Tuning a minibinder against an HMA domain

A lone phenylalanine, set in a loop near a pair of cysteines, was the most distinctive residue of this site. Beside it ran a helix bearing positively charged lysine and arginine side chains. The target was an HMA (heavy-metal-associated) domain-containing protein from unclassified Betaproteobacteria, and the binder was an 89-residue minibinder.

Target sequence: MDSVEFKVEGLHCEGCVKSVTRMLSGVAGVEKVDVSLAEGKASVQFDPAQAGLPEFKRAVERAGFKCP

Starting binder sequence: SPERRRLIERLRRIMARRSREFLRRNPQLPNMSEEESMKIIHELMSHFVNLVEEEVPPEDDEAMNQAFELIIEQIRMVREYVERRRAAQ

The predicted pose of the binder on its target:
């Protein structure tokens, strides 16, 4: 299991946090997701054989947010 | 499940109607920057998340997944509509 933390721009409300959490949790290989509204960051624990940062950024951008 | 299918179809109709009403109430969105318009559009996303959490049994993970896919689809359509209008100006 690996862990990654990355910035998510555009988090303005709890609804946004819940949407990002759901999208990241749906990526194959993701075990745990924590999205912080206060910090504007997502933290993902995952199986690196199945997923990595590119998949997470894509999921977040699909939900309507930016990952620099 | 027929119950899940009926729920998802009802949510789809509600979200489509609310998206149209949202766009009607916010004609200024194409005149804003992409960043500012997205803040307002994300308020619609929050309303849809609240609707889903009120209507979908929290233990039915498949229904939750389908309902969130509806939210993403509707927000994408709203974003694309606003972008098309902005480009037409």
């Amino acid at each position: 299991m690996d862990s990654v933390e990355f910035k998510v721009e555009g988090l303005h409300c709890e609804g946004c946090v819940k949407s990002v959490t759901r999208m990241l949790s749906g990526v194959a290989g993701v075990e745990k997701v924590d999205v912080s509204l206060a910090e504007g960051k997502a933290s993902v624990q995952f199986d690196p054989a199945q997923a990595g940062l590119p998949e997470f950024k894509r999921a977040v951008e699909r939900a309507g947010f930016k990952c620099p | 499940s027929p119950e899940r299918r009926r729920l998802i179809e009802r949510l789809r109709r509600i979200m489509a109607r609310r998206s149209r009403e949202f766009l009607r109430r916010n004609p200024q969105l194409p005149n804003m920057s992409e960043e500012e318009s997205m803040k307002i559009i994300h308020e619609l996303m929050s309303h849809f998340v609240n609707l889903v959490e009120e209507e979908v049994p929290p233990e039915d993970d498949e229904a939750m997944n389908q309902a969130f896919e509806l939210i993403i689809e509707q927000i994408r359509m709203v974003r694309e509509y606003v972008e098309r209008r902005r480009a037409a100006q």

All structures and effects here were predicted by a model, and real binding may differ.

At the start, binder helix 2 laid His42 and Met45 against target Phe65, and Val49 and Glu53 against target Lys18. On binder helix 3, Asp61, Met64, Asn65 and Phe68 surrounded target Arg22, while Ile72 rested on target Met23 and Ala63. Each variant was made from, and compared with, the best design up to that point, called the current lead.

1. M45Y with F68N sharply reduced predicted binding. Binder Met45 had rested on target Phe65, and binder Phe68 on target Ser19 and Arg22, but the variant could not be placed reliably on the target. A rigid tyrosine may have crowded the first site, or a small, polar asparagine may have left the second uncovered. The starting design remained the current lead.

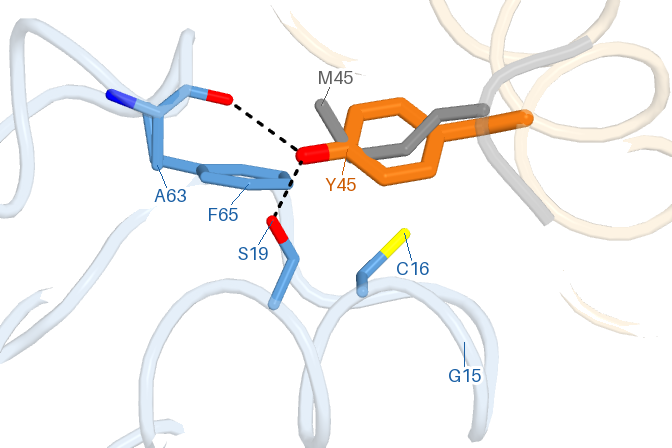
M45Y is shown near target Cys16, Ser19 and Phe65, with the old side chain in gray, the new one in orange and target residues in blue. The close-ups each come from a single predicted structure, whose polar contacts are dashed; the text goes by what most predictions agree on, which may be fewer bonds.

2. S46D improved predicted binding. On binder helix 2, Ser46 had only grazed target Cys13, Gly15 and Cys16, whereas Asp46 settled against Cys13 and formed a hydrogen bond with the Gly15 backbone. Gly15 lay near the start of a target helix, where free backbone NH groups often welcome a negative charge, and this probably explained the gain. The variant became the current lead.

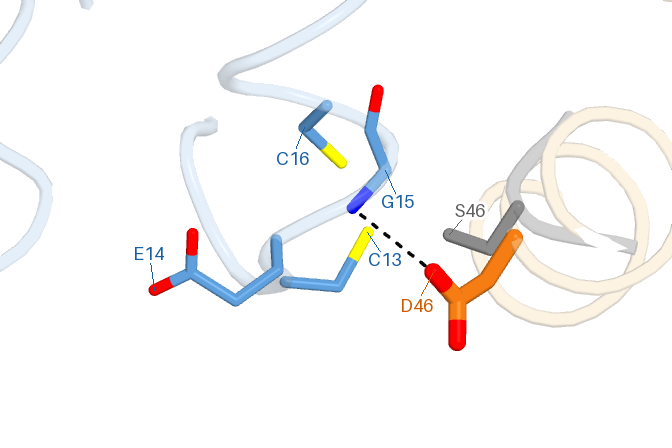
S46D is shown with target Cys13, Glu14, Gly15 and Cys16.

3. With M64Y and N65Q, predicted binding was reduced. Binder Tyr64 leaned on target Arg22 as the methionine had, but Gln65 lost the hydrogen bond that Asn65 had made to it and merely brushed target Arg22 and Met23. The longer amide may have fitted poorly, and a new bond from the binder's Asp61 backbone to that arginine did not rescue the variant.

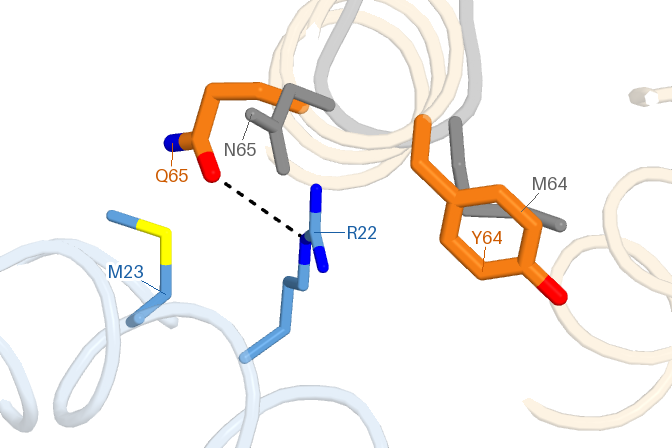
M64Y and N65Q are shown beside target Arg22 and Met23.

4. Combining E34Y, K39T and E53K greatly reduced predicted binding. In the current lead, binder Glu34 and Glu53 formed salt bridges with target Lys66 and Lys18, respectively, and binder Lys39 lay against target His12. No dependable complex emerged for the variant. Removing both acids and putting a positive charge opposite Lys18 plausibly spoiled the charge match, although each substitution's share was unknown.

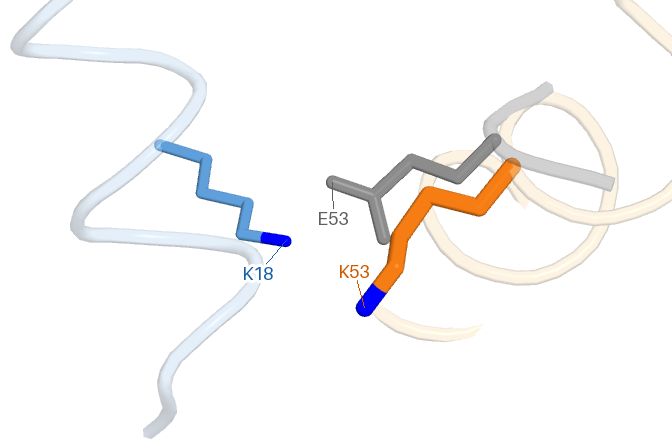
E53K is shown with target Lys18.

5. H42W and N65D together reduced predicted binding. Like the histidine before it, binder Trp42 bonded to the target's Gly10 backbone and touched Cys16 and Phe65, and it also reached target His12. Binder Asp65 turned the hydrogen bond with target Arg22 into a salt bridge. However, binder Met45 lost contact with target Phe65, which suggested that the larger ring had disturbed its neighbors.

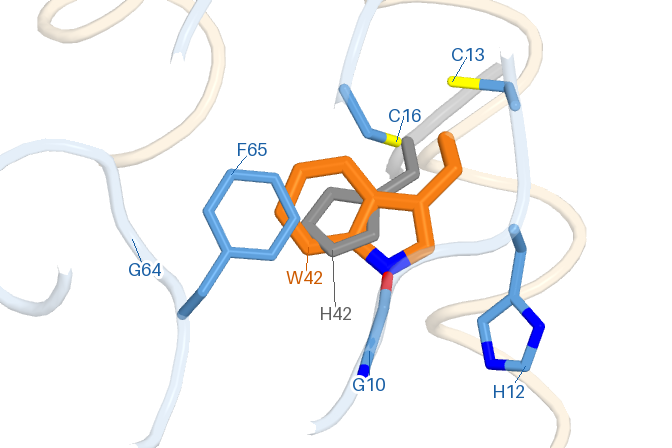
H42W is shown among target Gly10, His12, Cys16 and Phe65.

6. The pair E43M and I72F left predicted binding reduced. Binder position 43 had no lasting contact with either side chain. Binder Phe72 kept the isoleucine's contacts with target Met23 and Ala63 and added Ser19, so the contacts alone did not explain the decline. The ring may have fitted less comfortably, or losing the glutamate may have mattered indirectly.

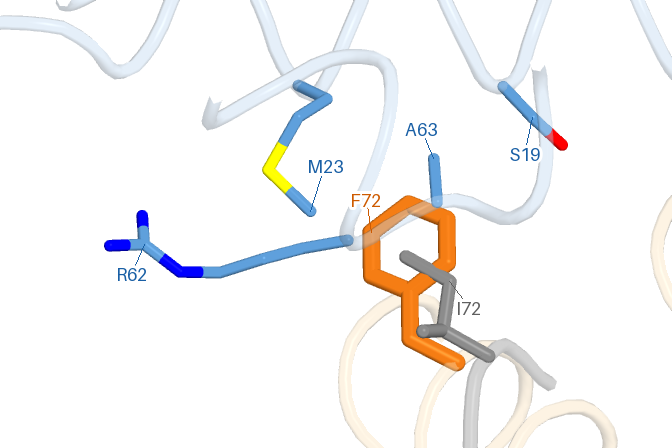
I72F is shown with target Ser19, Met23, Arg62 and Ala63.

7. With M45Q and D61N, predicted binding was improved. Binder Met45 had simply nestled against target Cys16 and Phe65. Gln45 retained the Phe65 contact and formed hydrogen bonds to target Ser19 and the Ala63 backbone, while binder His42 gained one to the target's Gly64 backbone. Binder Asn61 held target Arg22 by a hydrogen bond in place of a salt bridge. Glutamine, with a methionine-like reach and a polar tip, seemed the likelier contributor, but it was not tested alone. Both substitutions entered the current lead.

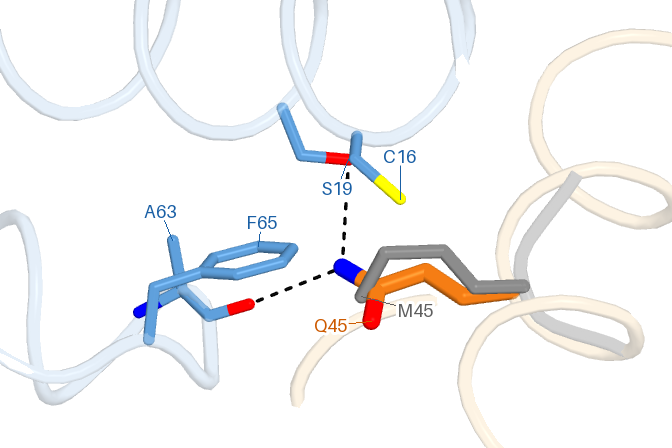
M45Q is shown with target Cys16, Ser19, Ala63 and Phe65.

8. M64W plus F68H reduced predicted binding by a wide margin. Binder Met64 had flanked target Arg22, and binder Phe68 had spread across target Lys18, Ser19 and Arg22. The variant's placement was too uncertain to read new contacts. Lysine and arginine have long hydrocarbon stems, which a bulky tryptophan and a more polar histidine may have covered less well.

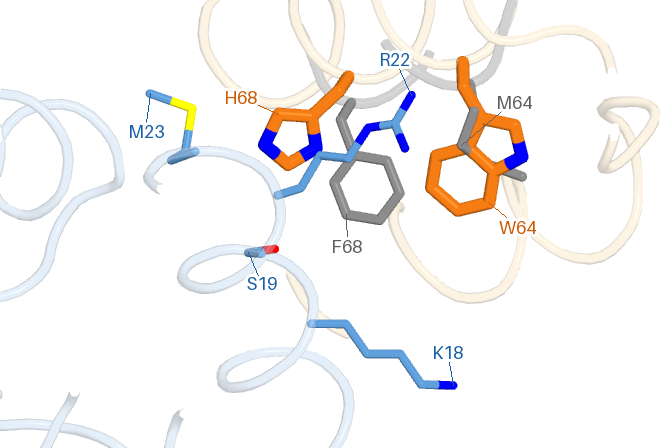
M64W and F68H are shown beside target Lys18, Ser19, Arg22 and Met23.

9. I71V reduced predicted binding. Neither side chain at this position on binder helix 3 touched the target consistently. Even so, binder His42 lost its bond to the target's Gly64 backbone, and binder Gln45 lost its hold on target Ala63 and Phe65. Removing one carbon atom perhaps altered how the binder's helices packed together and so shifted helix 2.

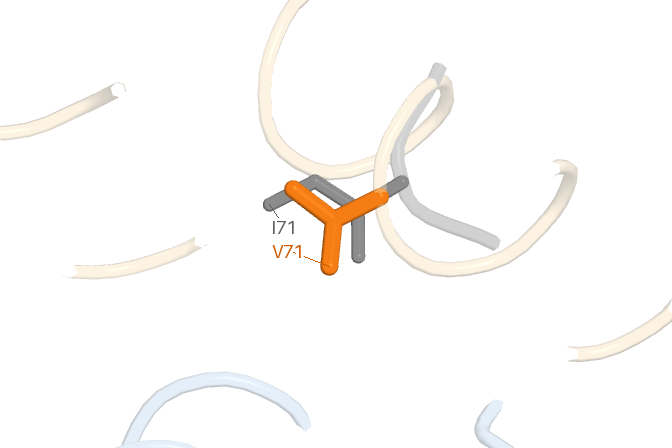
I71V is shown with no target residue close enough to be drawn.

10. When H42N, N65W and F68E were combined, predicted binding was severely reduced. Binder His42 had engaged target Gly64 and Phe65, binder Asn65 had bonded to target Arg22, and binder Phe68 had covered target Lys18, Ser19 and Arg22. The model found no convincing arrangement for the variant, possibly because both contacting helices had lost well-fitted side chains at once.

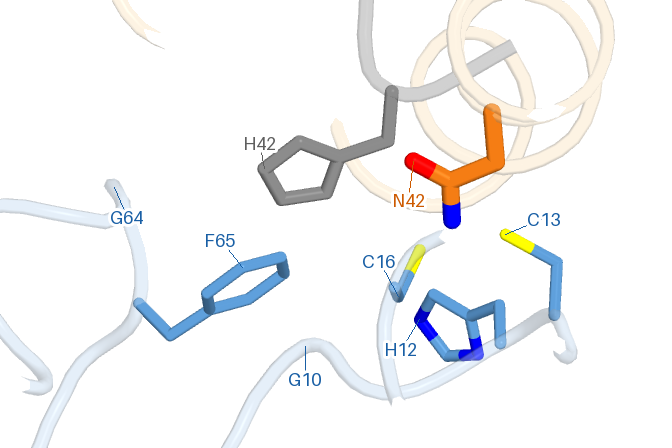
H42N is shown among target Gly10, His12, Cys16, Gly64 and Phe65.

11. The variant carrying V49H, N65D and R79Y had much reduced predicted binding. Binder Val49 had sat against target Gly15 and Lys18, binder Asn65 had bonded to target Arg22, and binder Arg79 had only skimmed target Gly64. Glycine lets helices approach closely, so histidine may have been too large at position 49. Without a trustworthy complex, that remained a guess.

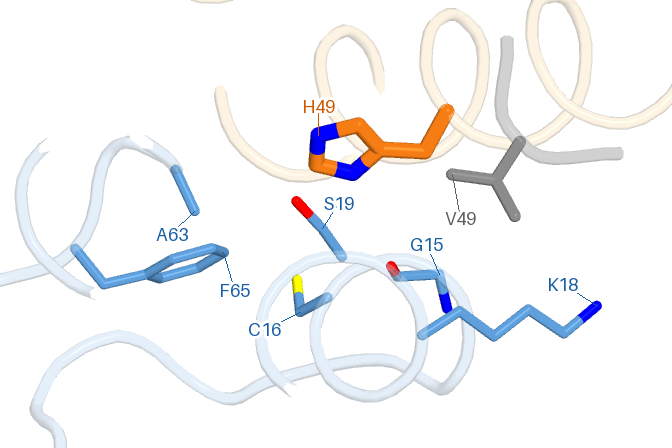
V49H is shown near target Gly15, Cys16, Lys18 and Ser19.

12. D46S, a return to the starting residue, reduced predicted binding. Binder Ser46 still touched target Cys13 but lacked the aspartate's hydrogen bond to the Gly15 backbone. This mirrored variant 2 in a newer background, and Asp46 stayed in the current lead.

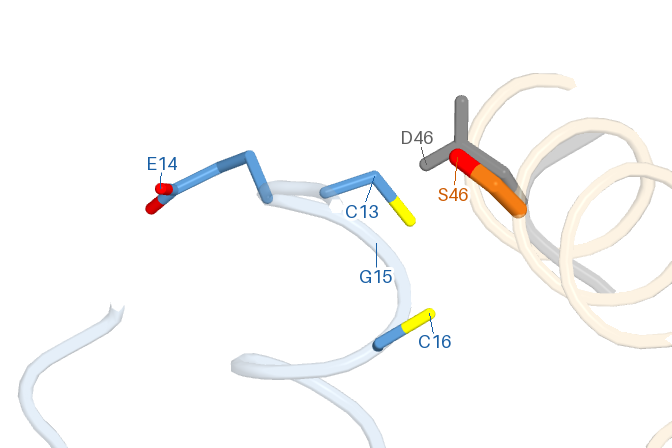
D46S is shown with target Cys13, Glu14, Gly15 and Cys16.

13. V52A and E54R together improved predicted binding. Both lay on binder helix 2, and neither position made a persistent target contact before or after, so the contacts offered no explanation. Alanine favors a helix more than valine does, which made an effect on the binder's own fold conceivable. Both substitutions were carried forward.

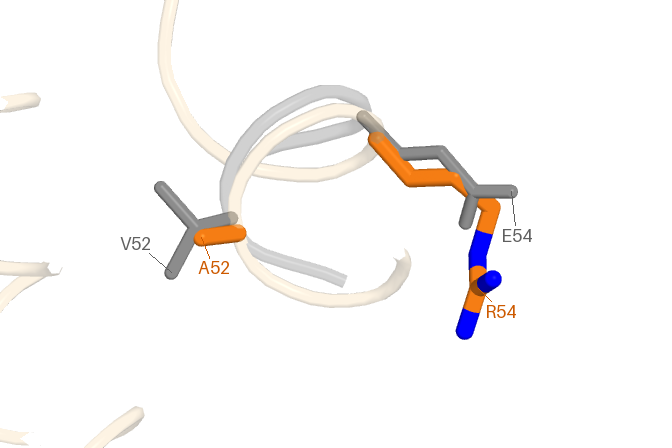
V52A and E54R are shown with no target residue near enough to be drawn.

14. Combining I40T, Q66E and I75A improved predicted binding. Position 40 on binder helix 2 and positions 66 and 75 on helix 3 had no regular contact with the target in either design. Elsewhere, binder Gln45 lost its contact with target Phe65, which did not account for a gain. All three substitutions joined the current lead, with their separate effects unknown.

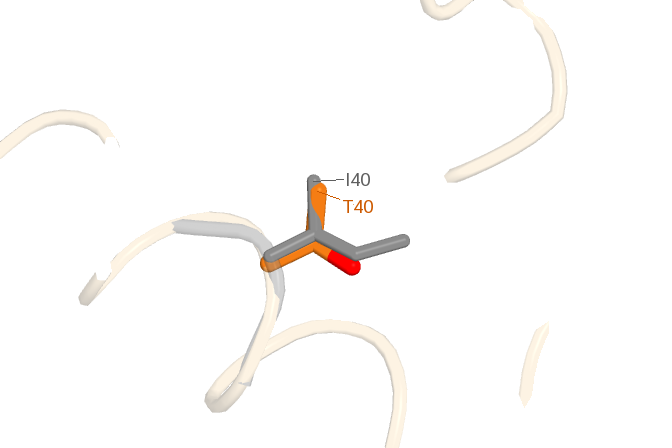
I40T is shown with no target residue within drawing distance.

15. With H42Q and D46Y, predicted binding was greatly reduced. Binder Gln42 stayed against target Cys16 and Phe65 and reached His12, but it bonded to the backbone of target Gly10 and His12 instead of Gly64. Binder Tyr46 touched target Cys13 and Gly15 without the aspartate's hydrogen bond, and binder Gln45 let go of the target's Ala63 backbone. The new contacts apparently could not replace the lost ones.

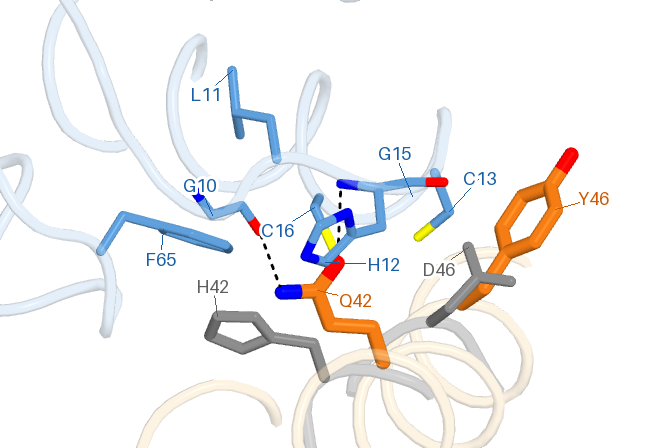
H42Q and D46Y are shown among target Gly10, His12, Cys13, Gly15, Cys16 and Phe65.

16. H42M plus I72M strongly reduced predicted binding. Binder Met42 preserved the contacts with target Cys16 and Phe65, but its side chain had no hydrogen bond donor for the Gly64 backbone. Binder Met72 kept target Ala63 and lost Met23. As in variant 15, the bond from binder Gln45 to target Ala63 also disappeared, hinting that His42 and Gln45 worked as a pair.

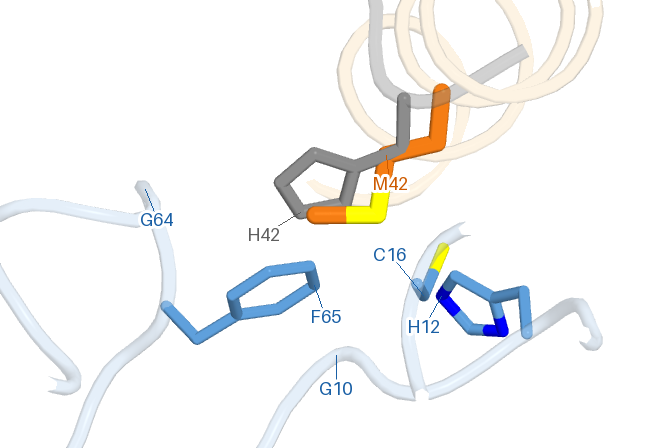
H42M is shown with target Gly10, His12, Cys16, Gly64 and Phe65.

17. Pairing D46S with N65D reduced predicted binding. This time binder Ser46 did bond to the target's Gly15 backbone, but it lost contact with Cys13, while binder Asp65 formed a salt bridge with target Arg22. Since D46S had been unfavorable alone, it probably contributed here, and the aspartate's charge or fit may have mattered beyond its hydrogen bond. Neither substitution was kept.

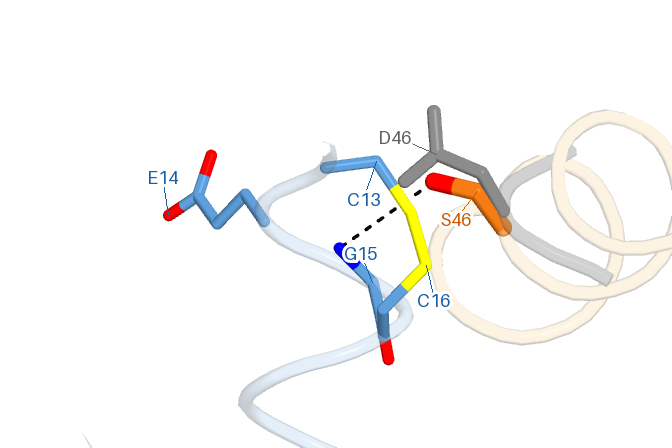
D46S is shown beside target Cys13, Glu14, Gly15 and Cys16.

The best design overall was variant 14, which carried I40T, M45Q, S46D, V52A, E54R, D61N, Q66E and I75A. Its predicted binding was greatly improved over the start, and its interface was modelled with confidence.

Final binder sequence: SPERRRLIERLRRIMARRSREFLRRNPQLPNMSEEESMKTIHELQDHFVNLAEREVPPEDNEAMNEAFELIIEQARMVREYVERRRAAQ

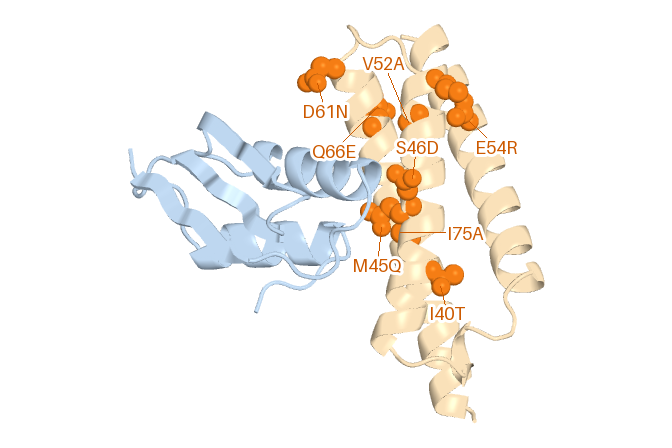
The whole final complex is shown with the target in pale blue, the binder in pale orange and the side chains that differ from the start as orange spheres.

On binder helix 2, the predictions favored polar side chains able to reach the target's backbone. The clearest case was Asp46 at target Gly15, which beat serine in both directions. His42 at target Gly64 and Phe65, and Gln45 at target Ser19 and Ala63, fitted the same pattern, although their evidence came from combined substitutions.

Along the target helix, the favored design retained nonpolar binder side chains: compact Val49 at target Gly15, Met64 and aromatic Phe68 at target Arg22, and Ile72 at target Met23. Binder Asn61 and Asn65 held the arginine with neutral amides, and no variant that added a salt bridge from position 65 came out ahead. Acidic side chains served elsewhere, with binder Glu34, Glu53 and Glu69 paired with target Lys66, Lys18 and Arg62, respectively.

The predictions disfavored variants that replaced binder His42, Asp46, Asn65 or Phe68, introduced large aromatic rings at the interface, or reversed the charge facing target Lys18, though most such changes were not isolated. Positions away from the interface also counted: predicted binding was reduced by trimming binder Ile71, and improved by groups of substitutions that made no lasting contact with the target.